Researcher: The surface this nanobody covers on chorismate mutase AroH is made of helices and adjoining loops, with hydrophobic side chains lying among charged and polar ones.

The target sequence is: MVRGIRGAITVEEDTPEAIHQATRELLLKMLEANGIQSYEELAAVIFTVTEDLTSAFPAEAARQIGMHRVPLLSAREVPVPGSLPRVIRVLALWNTDTPQDRVRHVYLREAVRLRPDLESAQ

The starting nanobody is: QLQLVESGGGLVQAGGSLRLSCTASGFTTVMGWFRQGPGKEREFVASISVLAGDTYYADSVKGRFTISRDNAKNTLYLQMNSLKSEDTAVYYCATQDPLKNIRPGGGGYVYWGKGTRVTVSS

Predicted complex (target, then binder):
Amino acid sequence: MVRGIRGAITVEEDTPEAIHQATRELLLKMLEANGIQSYEELAAVIFTVTEDLTSAFPAEAARQIGMHRVPLLSAREVPVPGSLPRVIRVLALWNTDTPQDRVRHVYLREAVRLRPDLESAQ
Amino acid sequence: QLQLVESGGGLVQAGGSLRLSCTASGFTTVMGWFRQGPGKEREFVASISVLAGDTYYADSVKGRFTISRDNAKNTLYLQMNSLKSEDTAVYYCATQDPLKNIRPGGGGYVYWGKGTRVTVSS
Repeated sequence: MVRGIRGAITVEEDTPEAIHQATRELLLKMLEANGIQSYEELAAVIFTVTEDLTSAFPAEAARQIGMHRVPLLSAREVPVPGSLPRVIRVLALWNTDTPQDRVRHVYLREAVRLRPDLESAQ
Repeated sequence: QLQLVESGGGLVQAGGSLRLSCTASGFTTVMGWFRQGPGKEREFVASISVLAGDTYYADSVKGRFTISRDNAKNTLYLQMNSLKSEDTAVYYCATQDPLKNIRPGGGGYVYWGKGTRVTVSS
């Protein structure tokens, strides 16, 4: 069956290195938290960026850690006024038998503020 | 704290075979084998991108050595065939820092095992 893994991280500045480094950090934590052992387990990875991040594709960071065969898509996030700035969001589509309530979603840096109804002691 | 433990070293006749193992205590992305012969500098032998499965070899071992990984056991292997006296060395397992933009076969190895000794006799 297929599960979605959500991730989010903030970026300190709009530069390719800052975007790629933050994206690598987020992706690696998502892989580790869910015990993913091969990229063949991933059907696709979708990234969004807020409008204040324009200097690089976050999907390139996925290639930098070896996701050469996983379909990747980078897109613009909905620009809701007052939303948290400089955010990279990730949705990974995972082929797994893991139950929905056992999937580990990952929120890093200031993106911890985006963790809606999740308690820290899940 | 990531730990790497090598095993499988020993004494073997020239032309013989030996298989080294390395078990990692945690999540890894790129793992490699290095060796240091008597009075020599440590040199690259082989590496594998854990989640992608891509492999890289030093020219001196191509066709004779095979790197592989059992992701379920978190264990790295080096199958060494057609051994020569020049292969006598302490063999080290190592892993790269996954947060850096590091290519397999390059530098950036930051966690090291204690090594396992291989002696190839005439």

Modeller: Every structure and outcome here is a prediction, with no measured affinity behind it. Numbering runs sequentially along each chain, without an antibody scheme, and all replacements are in the binder.

Researcher: How would L51→H, in CDR2, change the interaction with the target?

Modeller: It is predicted to weaken it greatly. L51 rests against target L31, Q37, S38 and Y39 and shares a backbone hydrogen bond with Y39. With histidine, no reliable complex emerges, suggesting that a polar ring suits this partly hydrophobic site poorly.

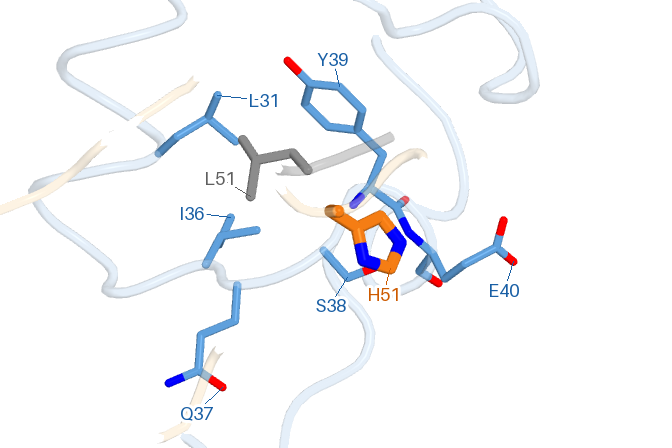
L51→H is overlaid on the earlier pose near target L31, Q37 and Y39, with the old side chain gray, the new one orange and target residues blue. Here and below, any dashes link polar atoms that lie close in one sampled model; a bond that most other predictions lack is treated as absent in the text.

Researcher: Assess whether F27→R, in CDR1, damages binding.

Modeller: It does; predicted binding suffers badly. F27 lies against target L28, L31 and E32, whereas the arginine variant cannot be placed with confidence. A charged group is probably a poor cover for those leucines.

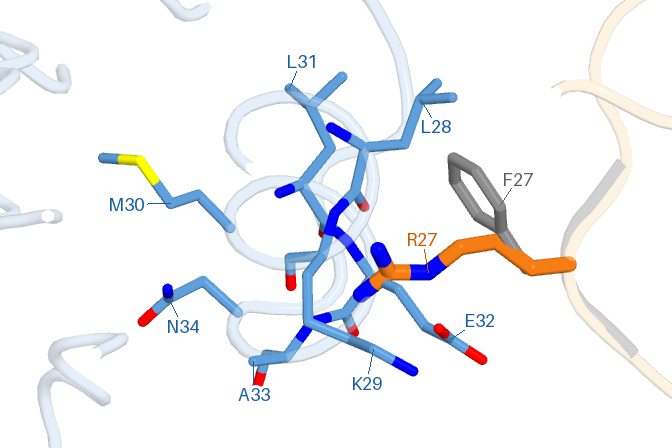
F27→R is overlaid on the earlier pose near target L28, L31 and E32.

Researcher: How do L99→T and I102→V, in CDR3, change affinity?

Modeller: They lower the predicted affinity. L99 contacts target E25 and hydrogen-bonds through its backbone to target R24, while I102 grazes target Q64. The variant's placement is uncertain. Both side chains shrink, but neither can be blamed alone.

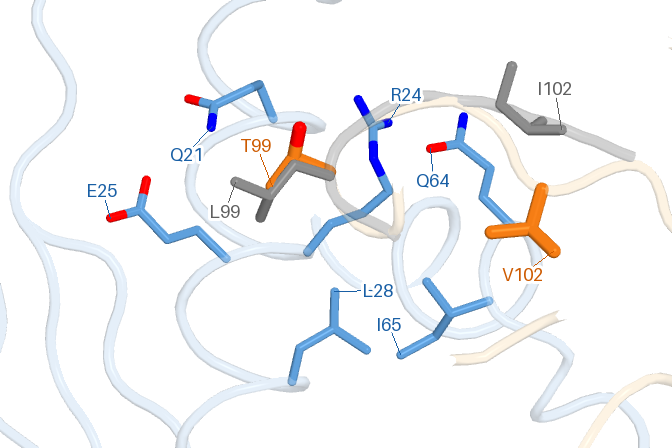
L99→T and I102→V are shown with target R24, E25 and Q64.

Researcher: How would S49→I, in CDR2, and I102→F change the interaction?

Modeller: They are expected to strengthen it, and this becomes the best design so far. S49 has no lasting contact, while I49 brushes target I65. Position 102 goes from grazing target Q64 to resting against I65. More hydrophobic cover there may help, through either replacement.

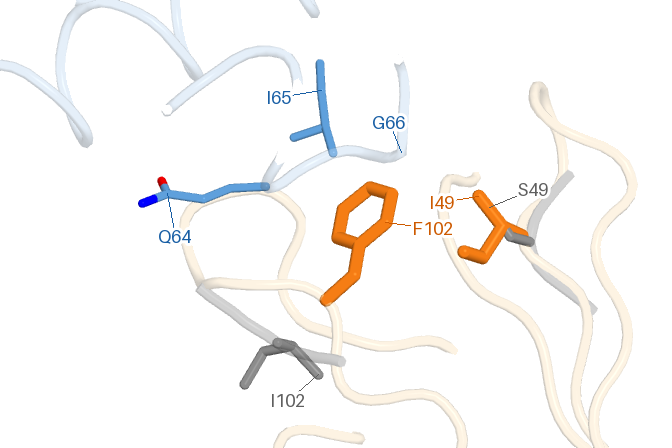
S49→I and I102→F are shown with target Q64, I65 and G66.

Researcher: Assess whether adding F27→R, D54→K and K100→Y to that design damages binding.

Modeller: It does; modelled binding suffers severely, with no dependable pose. The variant removes the ring lying against target L28 and E32, reverses the charge that pairs with target R69, and replaces a lysine skimming target R24. F27→R is already harmful alone, so it may suffice.

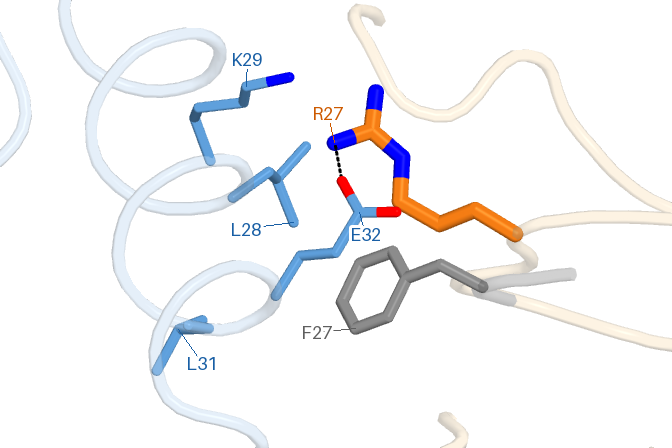
F27→R is shown with target L28, L31 and E32.

Researcher: How do K100→D and F102→V change affinity?

Modeller: They leave predicted affinity about the same and are not kept. Like lysine, D100 only brushes target R24, and it also grazes target Q64. V102 retains the contact with target I65, leans on Q64 and shares a backbone hydrogen bond with it, perhaps offsetting the lost ring.

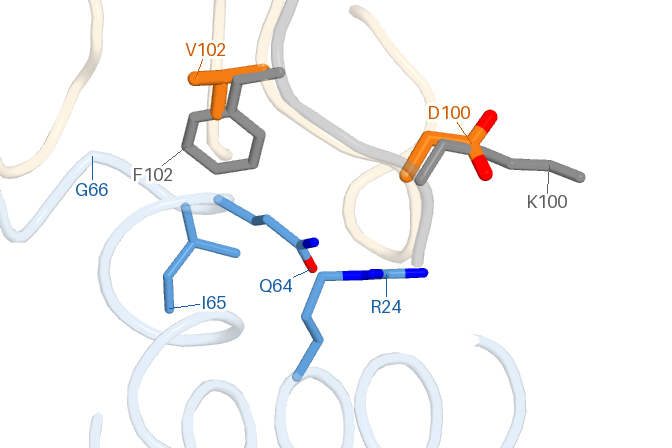
K100→D and F102→V are shown with target R24, Q64 and I65.

Researcher: How would N101→P change the interaction?

Modeller: It is predicted to strengthen it, and is carried forward. N101 has no stable partner, whereas proline nestles against target R24 and Q64. Its ring also restricts the backbone, which may hold CDR3 in a suitable shape.

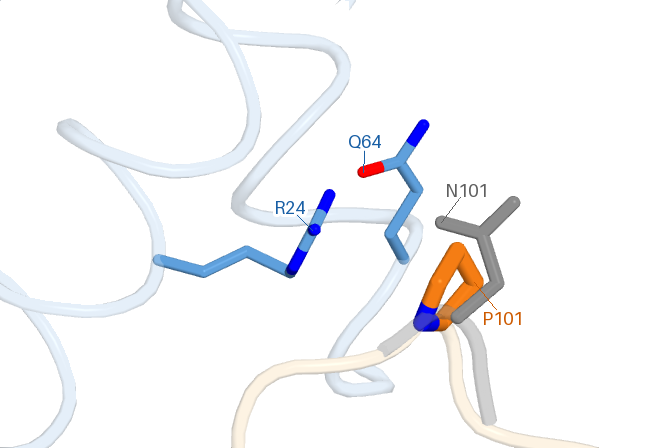
N101→P is shown with target R24 and Q64.

Researcher: Assess whether D54→M with P101→A damages binding.

Modeller: It does; computed binding suffers. Position 54 trades a salt bridge with target R69 for contact with target H68, and alanine loses proline's hold on target R24 and Q64. Hydrogen bonds from the backbones of binder A52 and F102, to target R69 and Q64 respectively, also disappear. Either replacement could be responsible.

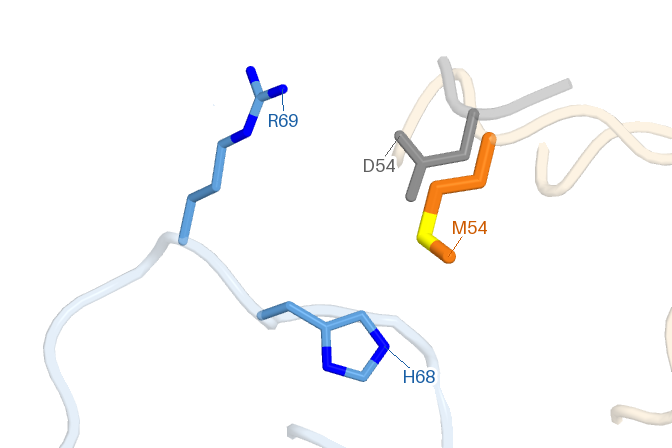
D54→M is shown with target H68 and R69.

Researcher: How do F27→W, L99→R and P101→W change affinity?

Modeller: They are expected to lower it. W27 keeps target E32 but leaves L28 for L31 and G35, and hydrogen-bonds to the target's I36 backbone. R99 loses leucine's contacts with target R24 and E25. W101 keeps target R24 but exchanges Q64 for L28 and I65. Binder A52 and D54 lose their bonds to target R69, as does F102 to target Q64, so the added bulk may displace the loops.

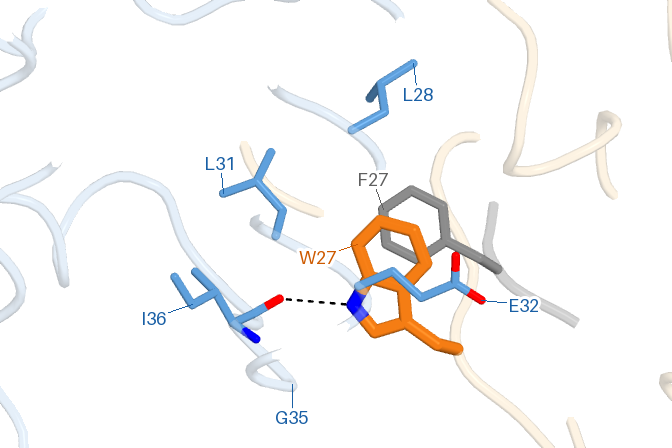
F27→W is shown with target L28, L31, E32, G35 and I36.

Researcher: How would I49→H, K100→F and F102→N change the interaction?

Modeller: They strengthen it in the prediction, giving the best design so far. Where isoleucine only grazes target I65, H49 hydrogen-bonds to its backbone and lies against target Y39. F100 exchanges a faint touch on target R24 for contact with Q21. N102 gives up phenylalanine's links to target Q64 and I65. Elsewhere, binder F27, P98 and L99 gain target L31, L28 and R24 respectively, while binder L51 loses L31. The credit belongs to the combination.

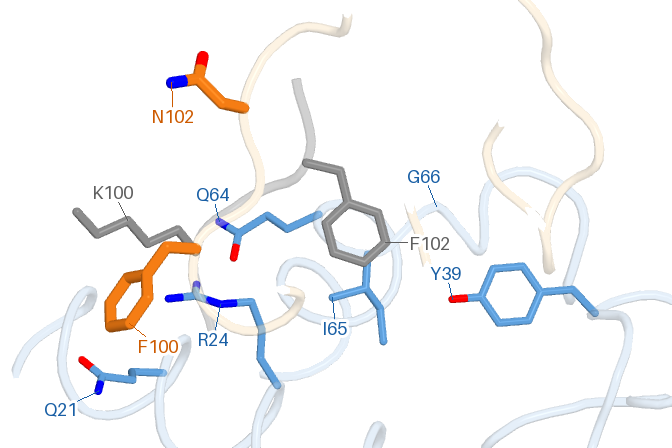
K100→F and F102→N are shown with target Q21, R24, Q64 and I65.

Researcher: Assess whether F27→A damages that design's binding.

Modeller: It does; predicted binding falls sharply. Phenylalanine spans target L28, L31 and E32, while alanine scarcely reaches E32. A methyl group appears too small to cover this helix face.

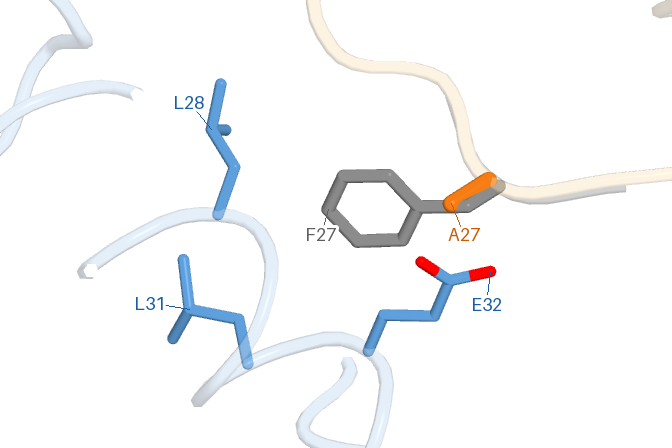
F27→A is shown with target L28, L31 and E32.

Researcher: How do T29→P, L51→Q and P101→E change affinity?

Modeller: They lower computed affinity greatly and leave the pose unresolved. Beforehand, T29 grazes target L28, L51 engages target Q37 and Y39, and P101 meets target R24 and Q64. Making two nonpolar contact residues polar may hurt, as may stiffening CDR1, but the effects cannot be separated.

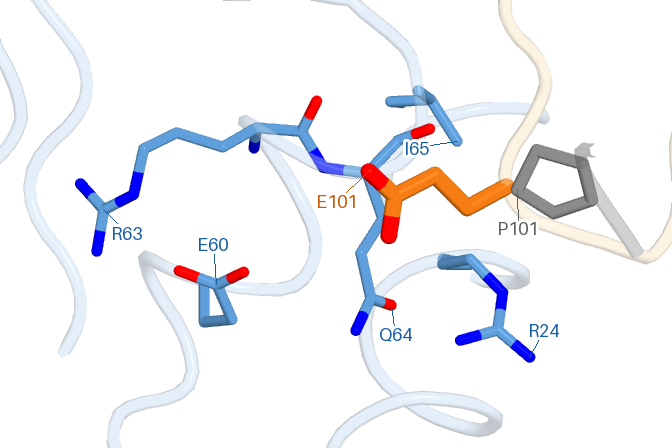
P101→E is overlaid on the earlier pose near target R24, E60 and Q64.

Researcher: How would P98→I change the interaction?

Modeller: It is predicted to weaken it greatly. Both residues touch target L28, so that contact does not explain it. However, binder L99 loses its packing against target R24 and L28, and binder P101 loses target Q64. Proline may be positioning its neighbours.

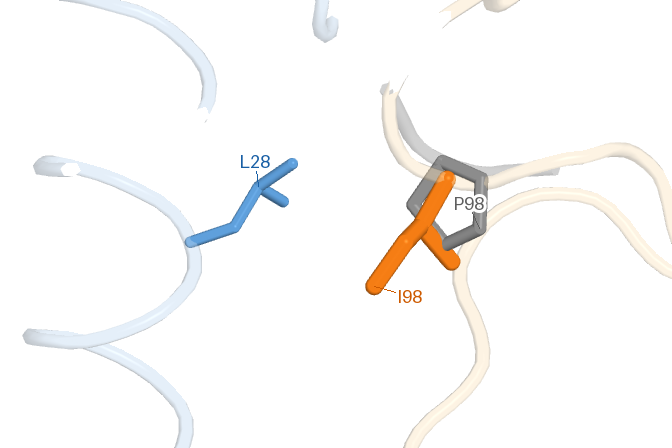
P98→I is shown with target L28.

Researcher: Assess whether H49→I, F100→K and G105→L damage binding.

Modeller: They do; modelled binding suffers heavily. I49 loses target Y39 and the hydrogen bond to I65, only brushing I65 and G66. K100 loses target Q21, and binder L51's new contacts with target L31 and S38 do not compensate. Neither residue at 105 engages the target steadily, though losing glycine could alter the loop.

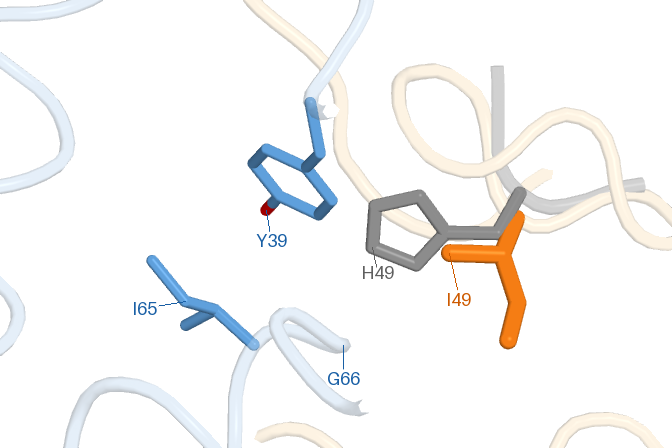
H49→I is shown with target Y39, I65 and G66.

Researcher: How do F27→L, A52→F and F100→S change affinity?

Modeller: Expected affinity drops steeply, and no trustworthy pose remains. The rings covering target L28, L31, E32 and Q21 are gone, while a bulky ring replaces the alanine against target Y39. Lost cover and crowding are both plausible causes.

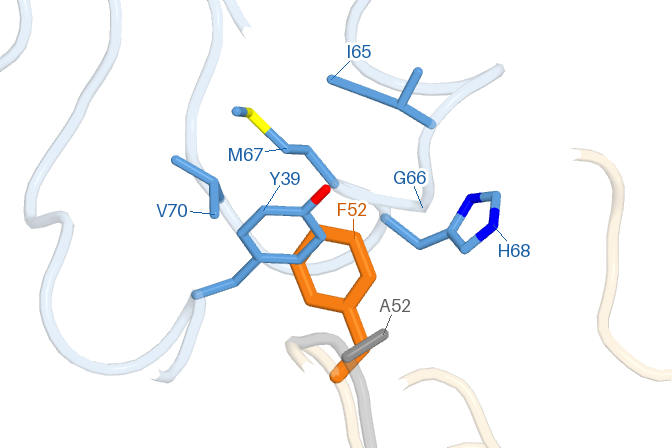
A52→F is overlaid on the earlier pose near target Y39, G66 and H68.

Researcher: How would L99→E change the interaction?

Modeller: It is predicted to weaken it. Glutamate keeps the backbone hydrogen bond to target R24 and the contacts with E25 and L28, but loses leucine's packing against R24. It also brings negative charge close to target E25, which probably repels it.

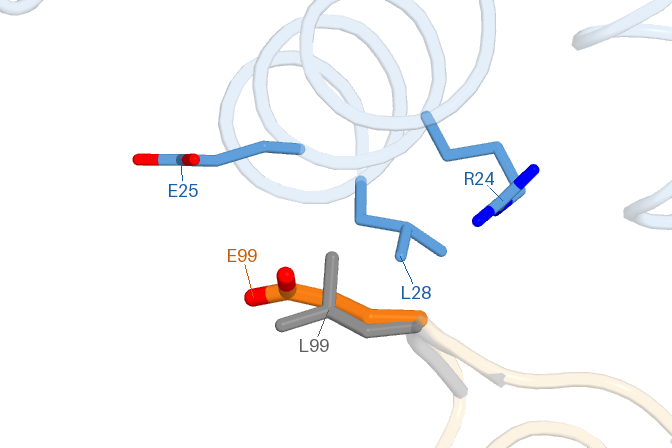
L99→E is shown with target R24, E25 and L28.

Researcher: Assess whether P101→R damages binding.

Modeller: It does; computed binding suffers greatly. Arginine keeps target Q64 but loses R24. Binder P98 and L99 come away from target L28, and L99 no longer lies against R24. A looser loop, or positive charge near R24, could explain this.

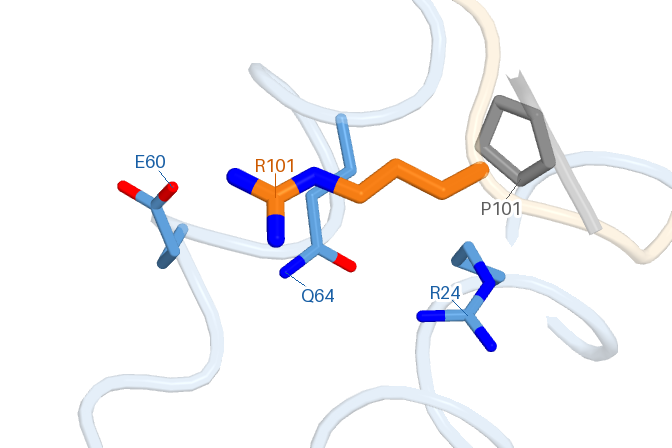
P101→R is shown with target R24, E60 and Q64.

Researcher: How do F27→H, H49→F and L51→N change affinity?

Modeller: They lower predicted affinity sharply, with no convincing placement. Position 27, which covers target L28 and L31, and position 51, beside target Q37 and Y39, both become more polar. Phenylalanine at 49 cannot supply histidine's hydrogen bond to target I65. Any of these could contribute.

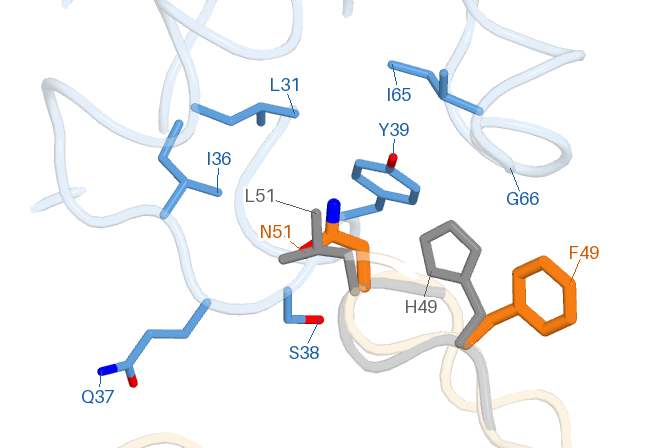
H49→F and L51→N are overlaid on the earlier pose near target Q37, Y39 and I65.

Researcher: Which design is best overall?

Modeller: The one carrying S49→H, K100→F, N101→P and I102→N relative to the start. It is predicted to bind far better than the starting nanobody, with a confidently modelled interface.

Its sequence is: QLQLVESGGGLVQAGGSLRLSCTASGFTTVMGWFRQGPGKEREFVASIHVLAGDTYYADSVKGRFTISRDNAKNTLYLQMNSLKSEDTAVYYCATQDPLFPNRPGGGGYVYWGKGTRVTVSS

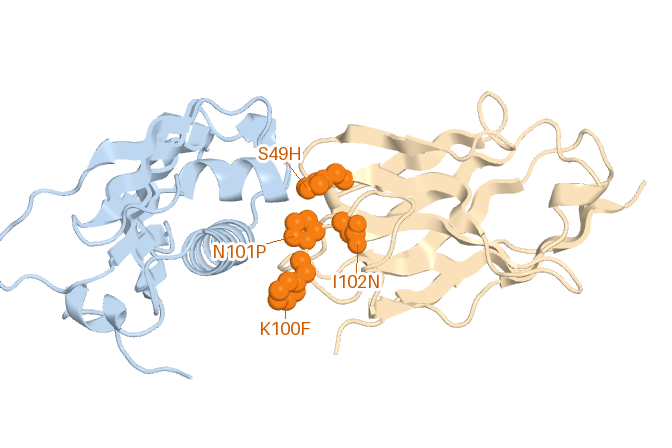
The whole final complex is shown with the target pale blue, the binder pale orange and side chains that differ from the start as orange spheres.

Researcher: What does this target want from a binder?

Modeller: The predictions favor phenylalanine at binder position 27, covering target L28, L31 and E32, and leucine at 51, whose backbone pairs with target Y39. Small A52 also meets Y39, and binder N71 hydrogen-bonds to the target's Q37 backbone, though neither is varied alone. In CDR3, they favor prolines at 98 and 101 with uncharged, hydrophobic L99, together covering target R24, E25, L28 and Q64. A hydrogen-bonding ring at 49, facing target Y39 and I65, and an aromatic at 100, against target Q21, have support only in combination. Position 102 appears more tolerant.

They disfavor shrinking or charging position 27, making 51 polar, placing an acid beside target E25, and replacing either of those prolines.